Student: The target is a DUF3445 domain-containing protein from Actinomycetota: MTLTPPLTASTSTPPSPDSPTPDLSSLDSLTPAAREYLSQPVDHCANIPWPFPDDASEFSYTVNVEPARVPRRTRGGEWGRHLVDLGGAEYLDYMRERRRILDEDPSRVRIMPGMDVACWDLLLYYLRDLALAYPTVMHLTEGADRRFHWRNELLGTDAEFVLGDLESLPCHPLEFLAREVPDDLLLVVERDGRLYFDAGIVTFAAAWSVAFDVGMDMYEIHAPVPGLIRDGIVARAEQFLRRLPADAVYRRVNWTLSASDSHKLDVSLEQLPEWGRDIPTMIADGDYGRARLRIELEHFVRLPTSGAVTFNIRTFMASLDEVRRIPAWAEQLATVIETLDERIAAYKGFLDYRDNVVAYLRGH
The starting design is a 72-residue minibinder: MLDEIIEKAIRERIERLGLDEDDPEFVKQLRKYFEIAKEYLEENIDNEDKYPDGMTRFQKQAYFYLKRYLER

Predicted structure:
Amino acid sequence: MTLTPPLTASTSTPPSPDSPTPDLSSLDSLTPAAREYLSQPVDHCANIPWPFPDDASEFSYTVNVEPARVPRRTRGGEWGRHLVDLGGAEYLDYMRERRRILDEDPSRVRIMPGMDVACWDLLLYYLRDLALAYPTVMHLTEGADRRFHWRNELLGTDAEFVLGDLESLPCHPLEFLAREVPDDLLLVVERDGRLYFDAGIVTFAAAWSVAFDVGMDMYEIHAPVPGLIRDGIVARAEQFLRRLPADAVYRRVNWTLSASDSHKLDVSLEQLPEWGRDIPTMIADGDYGRARLRIELEHFVRLPTSGAVTFNIRTFMASLDEVRRIPAWAEQLATVIETLDERIAAYKGFLDYRDNVVAYLRGH
Amino acid sequence: MLDEIIEKAIRERIERLGLDEDDPEFVKQLRKYFEIAKEYLEENIDNEDKYPDGMTRFQKQAYFYLKRYLER
Repeated sequence: MTLTPPLTASTSTPPSPDSPTPDLSSLDSLTPAAREYLSQPVDHCANIPWPFPDDASEFSYTVNVEPARVPRRTRGGEWGRHLVDLGGAEYLDYMRERRRILDEDPSRVRIMPGMDVACWDLLLYYLRDLALAYPTVMHLTEGADRRFHWRNELLGTDAEFVLGDLESLPCHPLEFLAREVPDDLLLVVERDGRLYFDAGIVTFAAAWSVAFDVGMDMYEIHAPVPGLIRDGIVARAEQFLRRLPADAVYRRVNWTLSASDSHKLDVSLEQLPEWGRDIPTMIADGDYGRARLRIELEHFVRLPTSGAVTFNIRTFMASLDEVRRIPAWAEQLATVIETLDERIAAYKGFLDYRDNVVAYLRGH
Repeated sequence: MLDEIIEKAIRERIERLGLDEDDPEFVKQLRKYFEIAKEYLEENIDNEDKYPDGMTRFQKQAYFYLKRYLER
């Protein structure tokens, strides 16, 4: 046990000014293992979950779930080996942005009454997984009497807690975990024959709000997606999640385009409505290479104590300049976008520049 | 009346979230979003199959949430 700053109660009391808080902008304060991890080169095409089967020329929404923790080779590299992809050198960029957003906007966390057990369940599941996946930089010691010691060398986190005791962590367990991983965290539970999104912490949304969606069922959440309910996809997805076995881990890839001029992950309307803000300038300049393929990798875990199911989302982005360096990807993406149902293209926000992106991807 | 439906939808959201009467900033933001959705509904009330073009995803969620109250 190391001497660490006293943990504040989970009542959202901020750490004292004397608490050791890592300088997220400096590698010099890091351990050698942390520095090595954060020095890995970033290649956005290498780990992006490519969303289309090799022979696909069209896109339609499907349930499209598959087992997690299965490495998938792509033309750009490999993804999917770990439940959590920390992002290498980008990890600090994710965590700085998460910290900034949460410090400015507490409404990014919404938790229905009775969800604390599920949130503790999620925390412990993920800390155990992180310690196994990243043993040189992530450490969990499990002691007697539900006591745990968590260390994250990438952020300088050093916390002891008692499972179930909100006062033993510096913040709510859902927020504690969200400050350690780049994933947005969403929990669904079954009640009254439906699945409800009853707790979440989301800072990297694409034009939606956790404050608005918490407490909604799967049909209310997905109502804006063209055809999704009518074609039975929501019903089949809900059935899949309700039947998910204990400790089973599945994933699903979702995709769109982002027209933001930045690598910012937060495109929510609450803080910075950058979704589509730069479209007129991009069109005027003809600079479609800076548009980004945005992937949302969803993970579904049946949590072992609560029975809640995660709907955690990890965002990946690659610019179209980066995508175009892989000619088979450029042509496939162009064909999919060109043939996409106009209502889906409008829902995804790129109908107005679709033809320009198609031409760009084809070298025109 | 859409105004009455908006008040009912706000009350339902507050009840679902277990809020007492107030997070006043949440209620203010929620009302703003429903007013935008109301304007779109009023402009398109006789278009039974039109998808709501020109709205963001969040505005579309508010639109479909209100539309369900019109159908009840």
Where do they meet?

Tutor: Three binder helices and their connecting loops lie mainly against the target's loops and short helices from Ala207 to Pro226. Every structure and change in binding here is a prediction, not a measurement.

Student: The binder's Arg13, in helix 1, hydrogen-bonds to the target backbone at Ala211, Phe212 and Val214. How should tyrosine in its place rank?

Tutor: Below the starting design in predicted binding. No reliable pose emerges, but tyrosine probably cannot replace arginine's several hydrogen-bond donors.

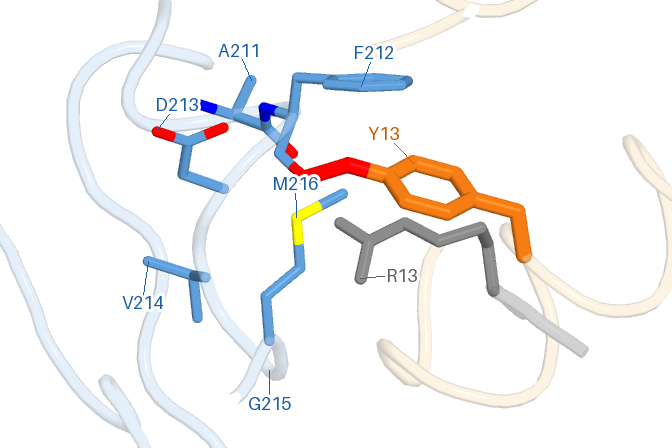
Tyrosine (orange) in place of Arg13 (gray), with target residues Ala211 to Met216 (blue). Each close-up shows one of several predicted models, with close polar atoms joined by dashes; the discussion ignores those that don't recur across predictions.

Student: Phe58, in helix 3, touches the target's Ser209, Phe212 and Leu269 and shares a backbone hydrogen bond with Ala207. Is valine there an upgrade?

Tutor: Yes, a predicted upgrade, so it enters the working design. Valine keeps the backbone bond and the Phe212 contact; perhaps a smaller side chain fits more easily.

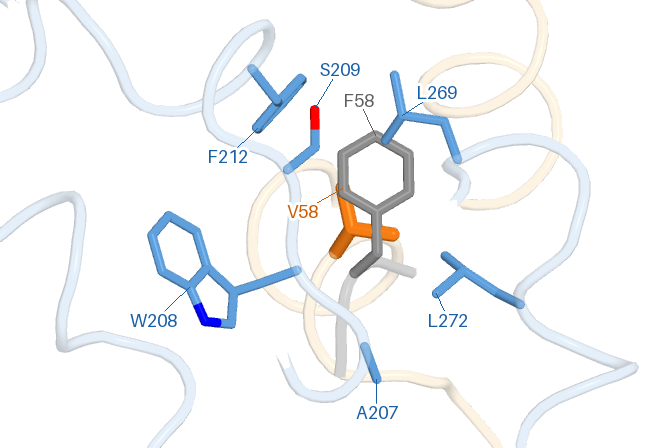
Valine in place of Phe58, with target Ala207, Ser209, Phe212 and Leu269.

Student: The binder's loop residue Asp23 now only grazes the target's Arg110. Would asparagine leave binding unaffected?

Tutor: No, predicted binding drops. The pose is uncertain, though losing a negative charge near Arg110 may matter.

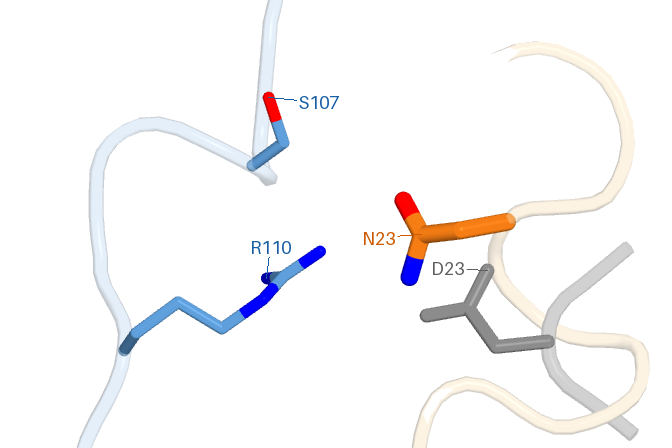
Asparagine in place of Asp23, with target Ser107 and Arg110.

Student: Leu17, in helix 1, rests against the target's Met112 and Val214. Does glutamine in its place make a better binder?

Tutor: Yes, a far better one by prediction, and the working design adopts it. Glutamine still touches Val214 and hydrogen-bonds to the target's Arg110 and the backbone of Ala211 and Val214. It likely satisfies polar groups that leucine cannot.

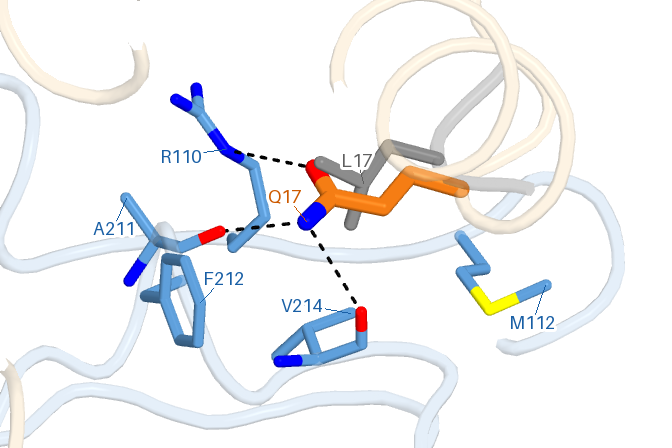
Glutamine in place of Leu17, with target Arg110, Met112, Ala211 and Val214.

Student: The binder's Gln61, in helix 3, touches the target's Phe212 and Pro224 and hydrogen-bonds to Asp213 and the Ile221 backbone. Where does a histidine variant rank?

Tutor: Far below the working design in modelled binding. Histidine keeps those contacts, so they do not explain the drop. The binder's Arg57 gains packing but loses its own bond to Ile221, which might contribute.

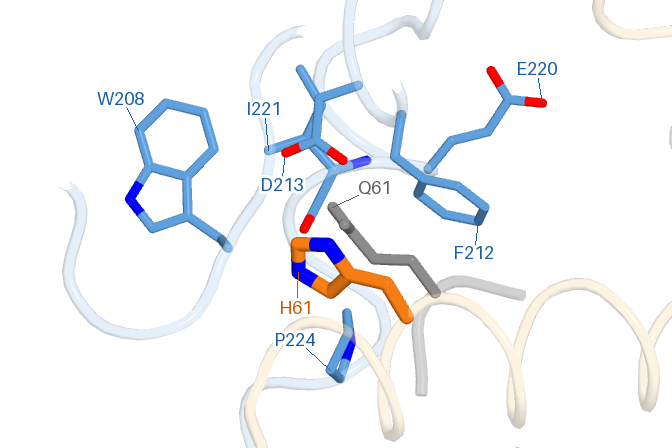
Histidine in place of Gln61, with target Phe212, Asp213, Ile221 and Pro224.

Student: Asp53, in a binder loop, hardly reaches the target's Ala346. Is tyrosine an upgrade?

Tutor: No, more of a predicted sidegrade, so aspartate stays. Tyrosine leans on Ala346, and the binder's Val58 picks up the target's Ser209, apparently to little effect.

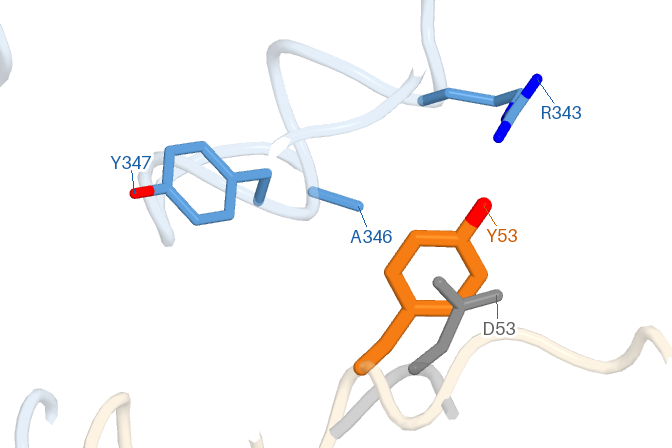
Tyrosine in place of Asp53, with target Arg343, Ala346 and Tyr347.

Student: Phe26, in helix 2, sits against the target's Ala211. Is it true that glutamine there would leave binding unaffected?

Tutor: No, binding is expected to fall sharply. Glutamine merely brushes the target's Arg110, and the binder's Gln17 loses its hydrogen bond to that residue. The ring may both cover Ala211 and support the neighboring polar contacts.

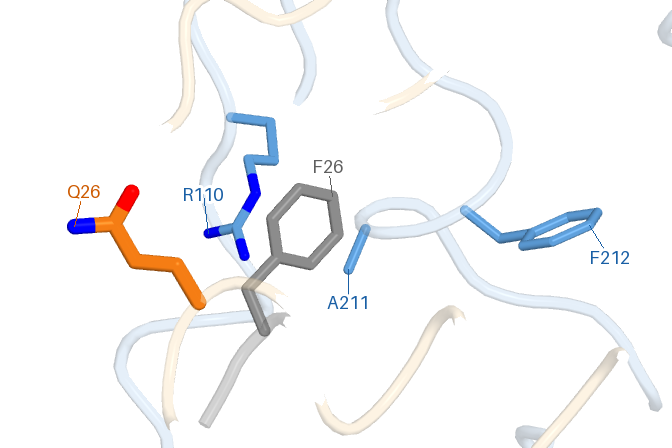
Glutamine in place of Phe26, with target Arg110, Ala211 and Phe212.

Student: Arg57, in helix 3, lies against the target's Trp208 and hydrogen-bonds to Tyr347 and the Ile221 backbone. Does lysine improve the binder?

Tutor: No, it is predicted to make a far worse one. Lysine touches Trp208 and Tyr347 and gains a backbone bond to the target's Ala207, but both original hydrogen bonds disappear. Arginine's branched tip seems to matter beyond its charge.

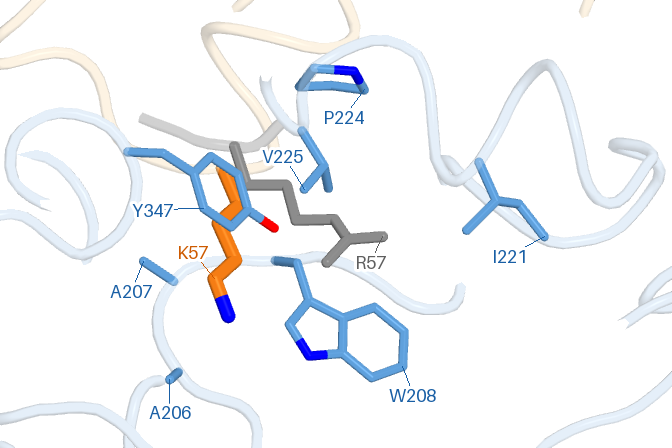
Lysine in place of Arg57, with target Ala207, Trp208, Ile221 and Tyr347.

Student: Tyr51, in a binder loop, touches the target's Pro226 and hydrogen-bonds to the Pro224 backbone. How does a methionine variant rank?

Tutor: Far below the working design in computed binding. Methionine touches Pro224, but the hydrogen bond and Pro226 contact are gone, suggesting that both hydroxyl and ring are useful.

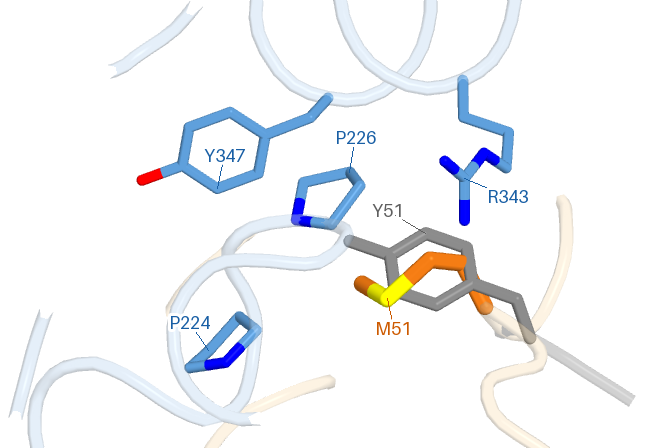
Methionine in place of Tyr51, with target Pro224 and Pro226.

Student: Is glutamate in place of Phe26, the binder's ring on the target's Ala211, an upgrade?

Tutor: No, a large predicted downgrade. Glutamate forms a salt bridge with the target's Arg110, which apparently cannot repay the lost nonpolar packing.

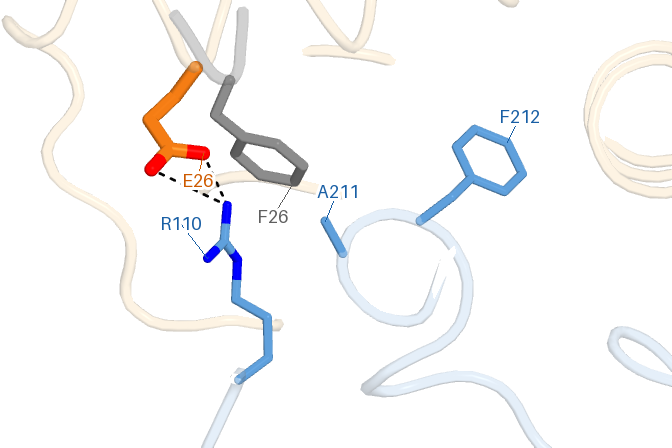
Glutamate in place of Phe26, with target Arg110, Ala211 and Phe212.

Student: Would alanine in place of that same Phe26 leave binding unaffected?

Tutor: No, modelled binding drops. Alanine makes no lasting target contact, although the binder's Tyr33 and Ile36 gain some. All three substitutions lose the packing on Ala211; the polar ones may cost more because they are harder to strip of water.

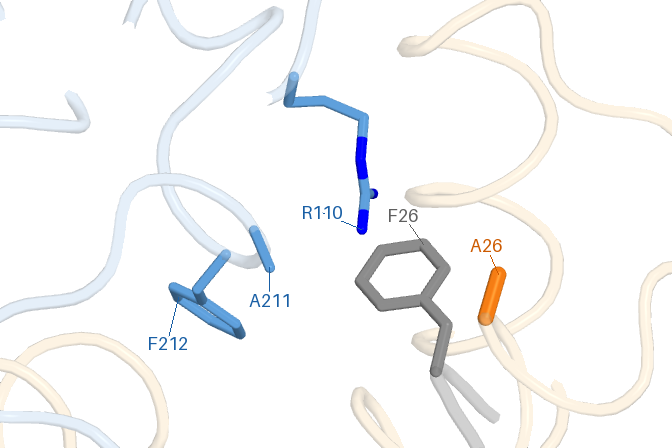
Alanine in place of Phe26, with target Arg110, Ala211 and Phe212.

Student: Gln29, in helix 2, just skims the target's Ser107. Does phenylalanine there make a better binder?

Tutor: Yes, it is predicted to, and it joins the working design. The ring meets the target's Ala211, Phe212 and Leu269, probably covering a nonpolar patch that glutamine leaves open. The binder's Gln61 also gains packing against the target's Ile221.

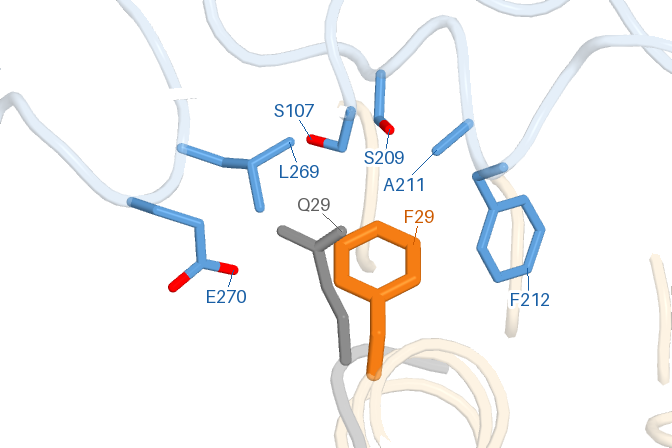
Phenylalanine in place of Gln29, with target Ser107, Ala211, Phe212 and Leu269.

Student: With that packing added to its earlier contacts, how does histidine in place of Gln61 rank now?

Tutor: Again far below the working design in predicted binding. This time histidine touches only the target's Pro224 and loses both hydrogen bonds. Both results suggest that a flexible amide suits this spot better than a rigid ring.

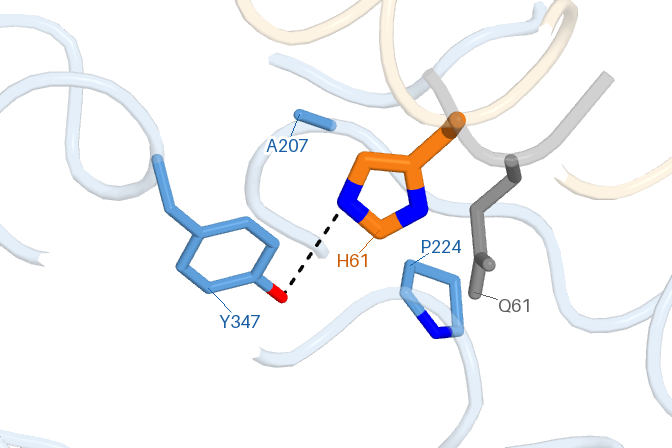
Histidine in place of Gln61, the old binder laid onto the new pose, with target Ala207, Pro224 and Tyr347.

Student: The binder's Val58 now touches the target's Phe212 and Leu269 and retains its backbone bond to Ala207. Is isoleucine an upgrade?

Tutor: No, it is computed to be a sidegrade, so valine stays. Isoleucine makes the same contacts, and its extra carbon seems to add little.

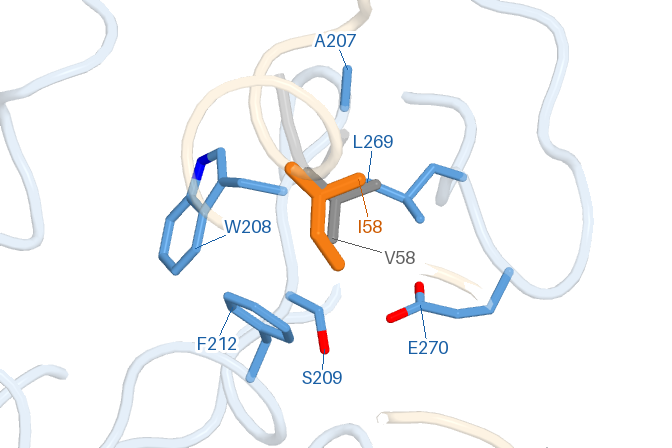
Isoleucine in place of Val58, with target Ala207, Phe212 and Leu269.

Student: Which design comes out best overall?

Tutor: The one carrying Gln17, Phe29 and Val58, predicted to bind far better than the start: MLDEIIEKAIRERIERQGLDEDDPEFVKFLRKYFEIAKEYLEENIDNEDKYPDGMTRVQKQAYFYLKRYLER

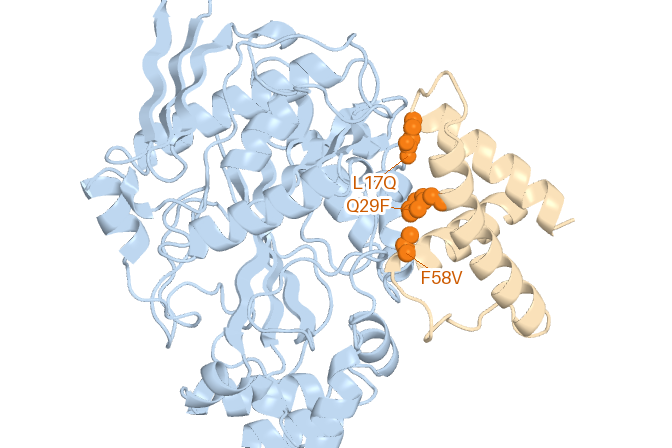
The final complex, target pale blue and binder pale orange, with the substituted side chains as orange spheres.

Student: So what does this target want from a binder?

Tutor: The predictions favor nonpolar cover for the target's Ala211, Phe212 and Leu269, from aromatic rings at binder positions 26 and 29 and valine or isoleucine at 58. Around that patch, they favor side chains that hydrogen-bond to the target's backbone: the binder's Arg13, Gln17, Tyr51, Arg57 and Gln61.

They disfavor trading the binder's Phe26 for a small or polar residue, even for a salt bridge, and placing tyrosine at 13 or methionine at 51. Even mild-looking substitutions, such as asparagine at 23, lysine at 57 and histidine at 61, are expected to weaken binding.